Biochemist: The starting design is a 64-residue minibinder: MLSEEEYIRYLREIQRANIKLLDIIEAVLKDEDLSEEERKEILEFRRRVARAIIKSAPALYFNR
Its target is an ABC transporter domain-containing protein, possibly just one domain of it: MIRVDNISKERGKFNLDNISFELKEGFIMGLVGPNGSGKTTLIKMLLGLIKADKGEIKIFDKDIFKEEIYVKDNIGFVFDNLNFYGHLNVKDFKKIVSKSYSKFDSNLFDSYLRRFGIHKKLYIGELSKGEAIKLMIANAISHDAKLLILDEPTAGLDPIIRKDILKLLQEAIEDGNRSVIISTHITSDLDGIADYITFINKGKLIFSQDMEEIKERYRIFRGLKEELEESKLNFISTKETKYYMEGLFINEKGLNNENISIPTLEDIMFHYVKEEK

Predicted structure:
């Protein structure tokens, strides 16, 4: 579905250095990293807004700059700020999108609007973030997009609406012919839905692995300072809290004791970002 | 030479103009005197205008 081979971009704030990963059909990939890490630059490249200085990107086995119409027709970009449509109502928006795509399913789109409680006379500028994201997901599915790309879709939403959106993404991949890239700094959203994680920091790929492999590979040690020192583990980084020491490590030897547990994605991200200091 | 801010401003203006153009195209399509060939050409033009509106959205989003 997606193959990114050794791409680099070196323009001021847009630094990516030798990024490689892939995503197959039917999976959800979380694109994670702190703000300024290069996630937005990568998304812009996948959308054909920025060309890499080196390397190549293939989507649906095609170069987006050589097969632009085909690739872009099969991508659904989902975002929350629709202010530039703000004077249109939902009915007007539907008229535009239904005429833009040859495979637009108007009945499916209407069924999503009913499910979400989005009235056709509601102005686009009056939609909540949650409604805007849901509207854009409905649009992408209704024109049979094969790849959904979402930029921080759950940021600032209450937990119930966040779960609704994540459930919609899980439903969107159920037929096995659609994939999702979700860019987020809210790592707890990805626990339970993401199949793959691509972690980028300071323009470099930290890892791109399936979620099960991440859970098998990484461990977190928590204990007294003396216990941590006696462990003789090679920590990626350590953190001191009021009551204990914490260290992230790769568990190559399969150790298991009371001080060792499976880290969250947040734990992993924290320790890798801290390591760079 | 256009700055990035000027380019984004023109994209917004073009998008607004294209939205208005869609309304004009719909009015033209109600003309029953159109030949089948004229109708097909106008429908394809409508599709291209609608696509231009939709395809400009990511650039406008990232430069809001």
């Amino acid at each position: 579905m997606i193959r990114v081979d050794n791409i680099s971009k070196e323009r001021g704030k847009f630094n990516l250095d030798n990024i490689s990963f892939e995503l197959k059909e039917g999976f959800i990939m979380g694109l994670v990293g702190p703000n300024g890490s290069g996630k937005t630059t990568l998304i812009k490249m996948l959308l054909g807004l920025i060309k890499a200085d080196k390397g190549e990107i293939k989507i649906f086995d095609k170069d987006i700059f050589k097969e632009e119409i085909y690739v872009k027709d099969n991508i659904g970009f989902v975002f929350d700020n629709l202010n530039f449509y703000g004077h249109l109502n939902v009915k007007d928006f539907k008229k535009i999108v239904s005429k833009s795509y040859s495979k637009f399913d108007s009945n499916l789109f209407d069924s999503y609007l009913r499910r979400f409680g989005i009235h056709k006379k509601l102005y686009i500028g009056e939609l909540s973030k949650g409604e805007a994201i849901k509207l854009m997901i409905a649009n992408a599915i209704s024109h049979d997009a094969k790849l959904l790309i979402l930029d921080e879709p759950t940021a600032g939403l209450d937990p119930i609406i966040r779960k609704d959106i994540l459930k919609l993404l899980q439903e969107a991949i159920e037929d096995g012919n659609r994939s999702v890239i979700i860019s987020t700094h809210i790592t707890s959203d990805l626990d339970g839905i993401a199949d793959y994680i691509t972690f980028i920091n300071k323009g470099k790929l930290i890892f791109s692995q399936d979620m099960e492999e991440i859970k098998e590979r990484y461990r977190i040690f928590r204990g007294l300072k003396e216990e941590l020192e006696e462990s003789k583990l090679n920590f990626i980084s350590t953190k001191e809290t009021k009551y204990y020491m914490e260290g992230l490590f790769i568990n190559e030897k399969g150790l298991n004791n009371e001080n060792i547990s499976i880290p969250t994605l947040e734990d992993i991200m924290f320790h890798y970002v801290k390591e760079e200091k | 030479m256009l700055s990035e801010e000027e380019y984004i401003r023109y994209l917004r203006e073009i998008q607004r103009a294209n939205i208005k153009l869609l309304d004009i195209i719909e009015a033209v399509l109600k003309d029953e005197d159109l030949s089948e060939e004229e109708r097909k050409e106008i429908l394809e033009f409508r599709r291209r205008v609608a696509r231009a509106i939709i395809k400009s959205a990511p650039a406008l989003y990232f430069n809001r």
How do they fit together?

Structural biologist: All structures and binding effects here are computed, not measured. The binder's second helix makes most of the contact, running from the target's Lys99 and Ser100 to a hydrophobic patch around Phe77, Phe79 and Phe84.

Biochemist: The first variant combines A27E, K55Y and A57D. In the binder, Ala27 has no steady contact, Lys55 pairs with target Asp73, and Ala57 rests on target Phe84. Does affinity go up or down?

Structural biologist: Down, in the prediction, with no reliable placement for the binder. Aspartate beside a hydrophobic ring could be costly, but no single swap can be blamed.

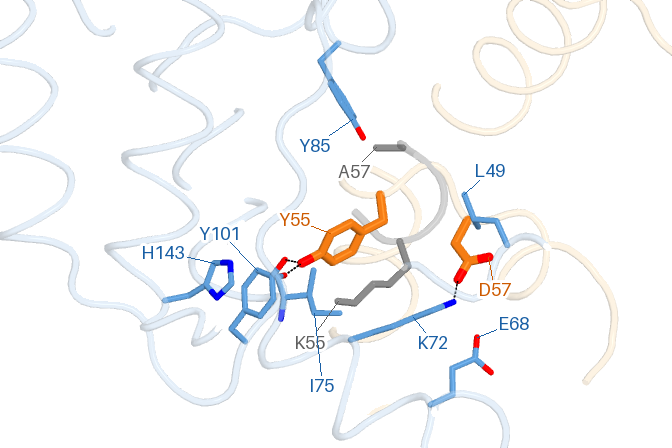
K55Y and A57D near target Lys72, Tyr85 and Tyr101, with old side chains gray, new ones orange and target residues blue. Here and below, any dashes link polar atoms that lie close in one sampled model; the text counts only contacts that most of the models share.

Biochemist: Binder Arg47 only grazes target Lys99, Ser100 and Ser102. Does R47K make a stronger partner?

Structural biologist: No, a roughly equivalent one is predicted. Lysine keeps the charge and brushes Lys99 and Ser102, so probably little is at stake. We keep the starting design.

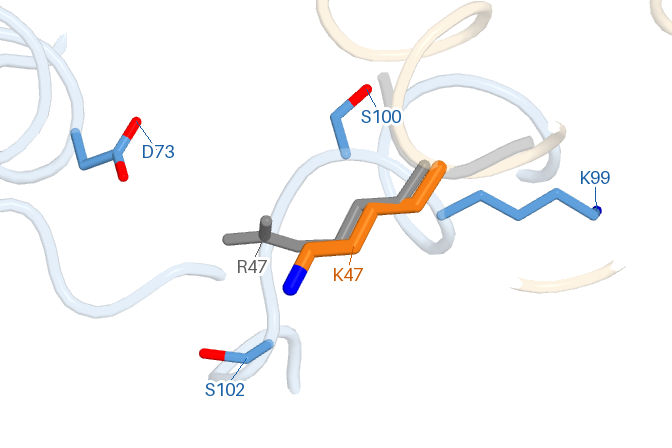
R47K with target Lys99, Ser100 and Ser102.

Biochemist: Binder Tyr61 contacts target Phe77, Phe79 and Asn81, and hydrogen-bonds to Asp151. Is Y61I harmful or helpful?

Structural biologist: Very harmful to predicted binding, leaving no dependable pose. Isoleucine is hydrophobic, but lacks the ring and hydroxyl that this site seems to need.

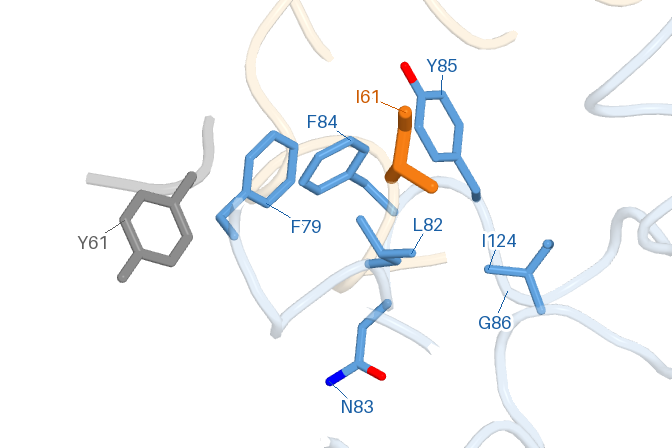
Y61I laid onto the earlier design's pose, near target Phe79, Phe84 and Tyr85.

Biochemist: Binder Ala50 lies against target Lys99 and Ser100. Should I expect A50E to leave binding intact or change it?

Structural biologist: Expect a change for the worse, with the pose uncertain. Despite the nearby positive charge, glutamate may be too large for such a close approach.

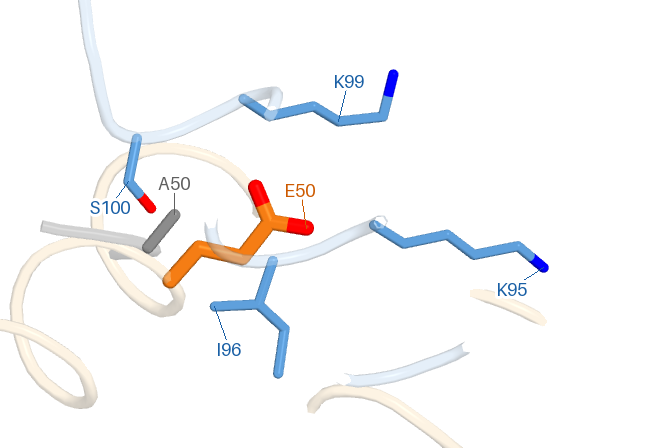
A50E with target Ile96, Lys99 and Ser100.

Biochemist: K55Y alone replaces the binder lysine that forms a salt bridge with target Asp73. Does it lose or gain affinity?

Structural biologist: It gains a great deal of predicted affinity and becomes the working design. Tyr55 lies against target Ile69 and Lys72. Binder Arg51 also trades its bonds to Asp73 and Ser100 for contact with Ile69, while binder Gln15 reaches target Tyr85. Covering nonpolar surface seems worth more here than the salt bridges. The first variant's loss therefore likely involves A27E, A57D or both.

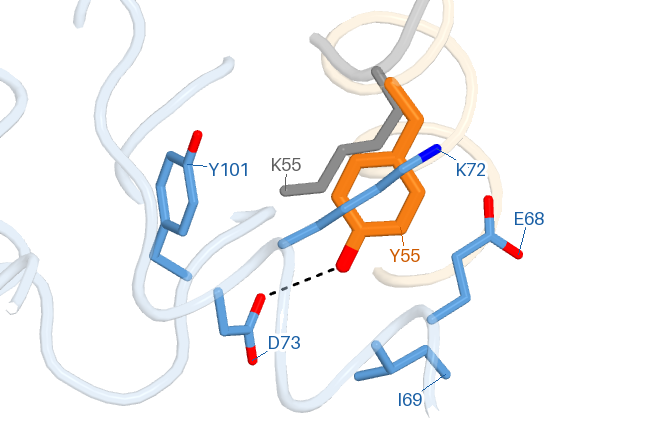
K55Y with target Ile69, Lys72 and Asp73.

Biochemist: Binder Pro58 now sits on target Leu49 and Phe79. Predict the effect of P58K on complex formation.

Structural biologist: It is predicted to be strongly disfavoured. Lysine keeps Leu49 but loses Phe79, and binder Arg51 and Tyr55 leave target Ile69. A long, charged side chain probably fits this hydrophobic spot poorly.

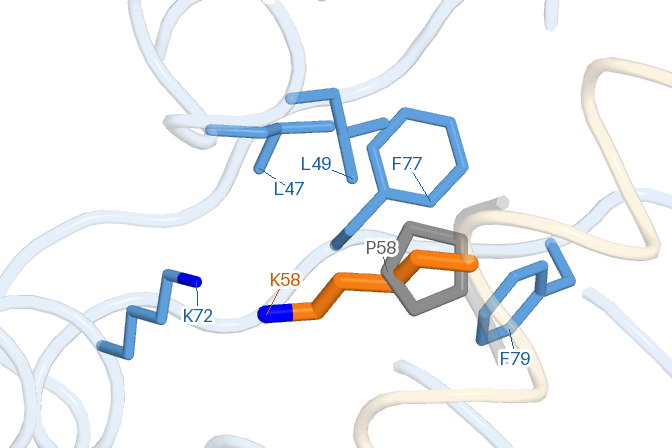
P58K with target Leu49, Phe77 and Phe79.

Biochemist: Binder Leu60 touches target Phe84. Which way does L60F push affinity?

Structural biologist: Sharply down, as modelled. The ring still meets Phe84, but binder Pro58 shifts from target Leu49 and Phe79 to Phe77, and Gln15 loses target Tyr85. The extra bulk may change how the helix sits.

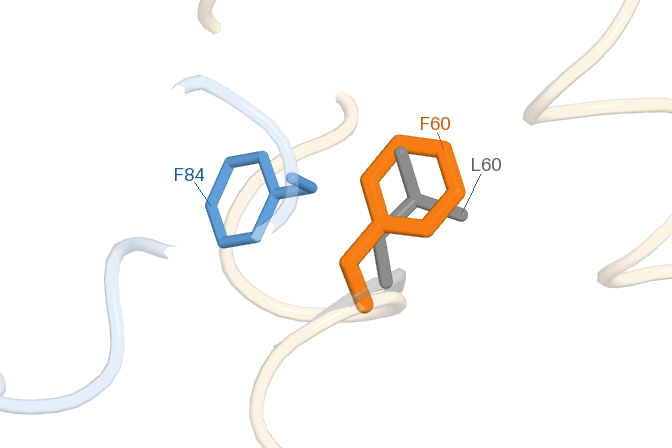
L60F with target Phe84.

Biochemist: Back at binder Pro58, against target Leu49 and Phe79, does P58L give a stronger partner?

Structural biologist: No, a much weaker one is predicted. Leucine contacts Phe77 and Phe79, but binder Tyr55 again loses target Ile69. Since charged and hydrophobic replacements both disturb it, proline's compact shape or backbone constraint probably matters.

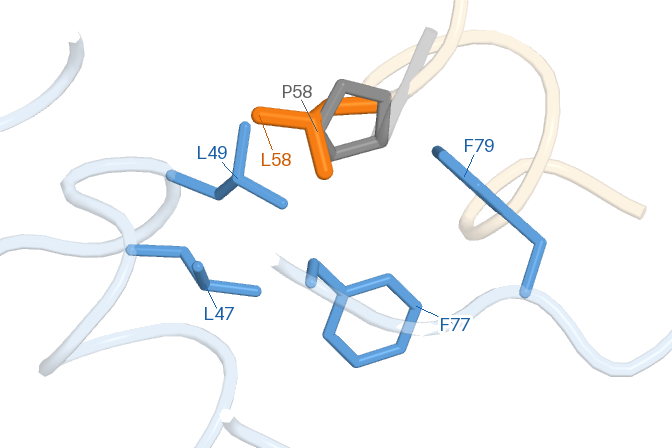
P58L with target Leu49, Phe77 and Phe79.

Biochemist: Binder Ala57 nestles against target Phe79 and Phe84. Does A57M hurt or help?

Structural biologist: It hurts predicted binding, although methionine keeps both contacts and adds Tyr85. The contacts don't explain the loss; perhaps space is tight.

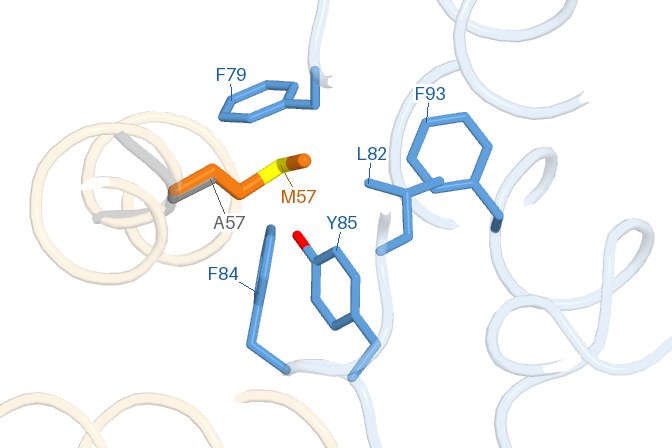
A57M with target Phe79, Phe84 and Tyr85.

Biochemist: The binder's last residue, Arg64, now forms a salt bridge with target Asp80. Will R64Q change binding or leave it intact?

Structural biologist: It changes predicted binding for the better, so it joins K55Y in the working design. Gln64 hydrogen-bonds to target Asn81. A shorter, neutral side chain may suit this loop better than flexible arginine.

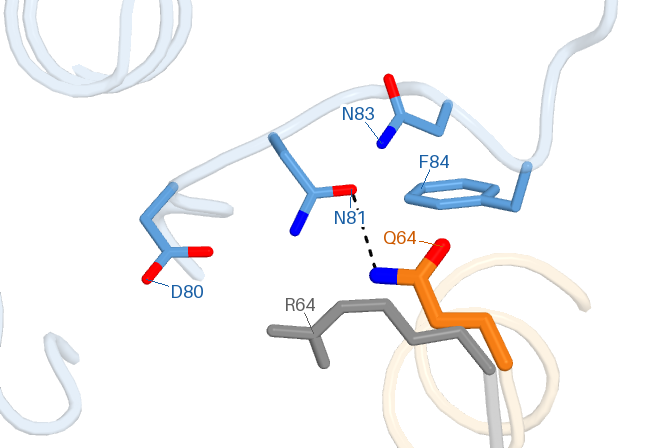
R64Q with target Asp80 and Asn81.

Biochemist: With Gln64 in place, binder Ala57 still touches target Phe79 and Phe84. Does A57M lose or gain affinity now?

Structural biologist: It again loses predicted affinity while adding Tyr85. The repeat suggests that this position prefers a small side chain.

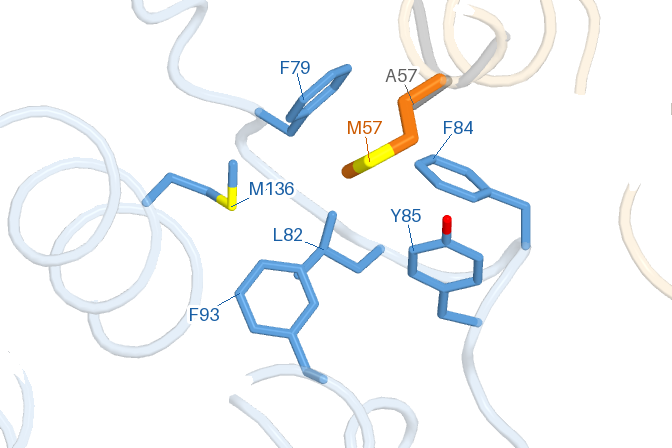
A57M with target Phe79, Phe84 and Tyr85.

Biochemist: Binder Tyr61 now lies among target Phe77, Phe79 and Phe84 and hydrogen-bonds to Asp80. What does Y61K do to complex formation?

Structural biologist: It is predicted to be heavily disfavoured, and the binder's position becomes unclear. Lysine could in principle pair with aspartate, but like isoleucine it has no ring to offer the phenylalanines, which is the likely problem.

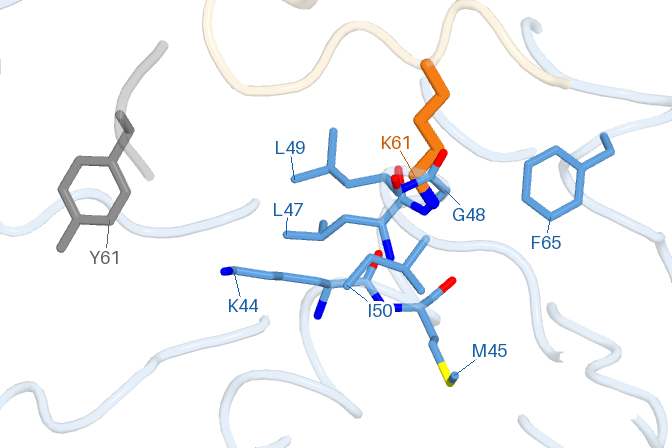
Y61K laid onto the earlier design's pose, near target Lys44, Leu47 and Leu49.

Biochemist: Next come R46E, R47K and I54V together. Binder Arg46 touches target Lys99, a like charge; Arg47 grazes the same area; and Ile54 contacts target Ile96, Ser100 and Tyr101. Up or down?

Structural biologist: Predicted affinity goes up, and all three enter the working design. Glu46 rests on Lys99, Lys47 just brushes it, and Val54 keeps only Ser100. Binder Ala50 gains a backbone hydrogen bond with Ser100. Removing charge repulsion may help, as may a closer approach allowed by valine. R47K alone made little difference earlier, but the credit can't be assigned.

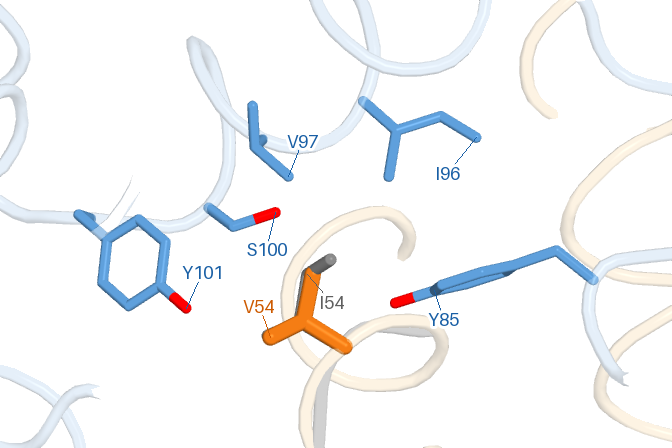
I54V with target Ile96, Ser100 and Tyr101.

Biochemist: Binder Phe45 has no lasting contact with the target. Does F45L make a stronger partner?

Structural biologist: No, predicted binding is about the same, so Phe45 stays. Leucine makes no steady contact either, which probably explains it. Contacts appear elsewhere, including a salt bridge from binder Glu46 to target Lys99, without a clear benefit.

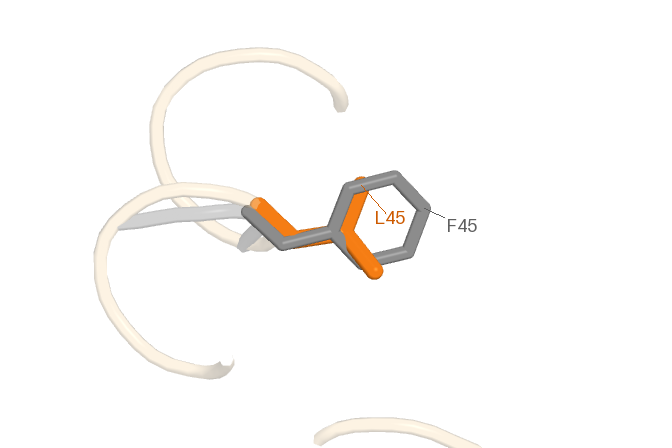
F45L, with no target residue close enough to be drawn.

Biochemist: Which design is best overall?

Structural biologist: The one carrying R46E, R47K, I54V, K55Y and R64Q, with a confidently modelled interface and far better predicted binding than the start: MLSEEEYIRYLREIQRANIKLLDIIEAVLKDEDLSEEERKEILEFEKRVARAIVYSAPALYFNQ

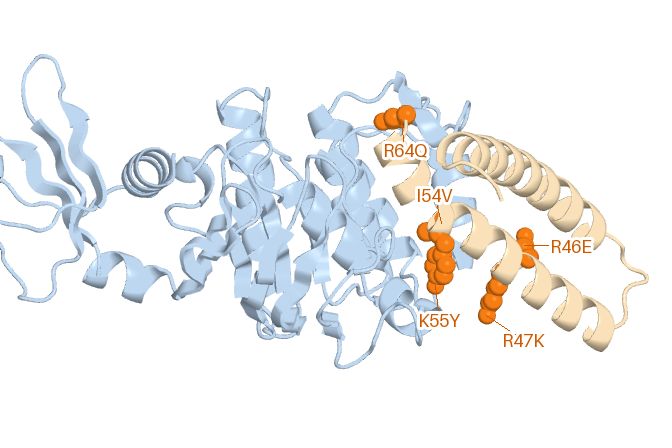
The whole final complex, with the target pale blue, the binder pale orange and side chains that differ from the start as orange spheres.

Biochemist: So what does this target want from a binder?

Structural biologist: The predictions favour tyrosine at binder position 61, among the target's phenylalanines, and at 55, against target Ile69 and Lys72. Binder Phe62 also covers target Leu49 and Phe77, though no swap tests it. Around these rings, they favour modest side chains on the binder: alanine at 50 and 57, proline at 58 and leucine at 60. Neutral glutamine suits position 64, and Glu46, Lys47 and Val54 are favoured as a set near target Lys99 and Ser100. They argue against losing the ring at 61, adding bulk or charge where the helix lies close, and assuming that a salt bridge or an extra contact always helps.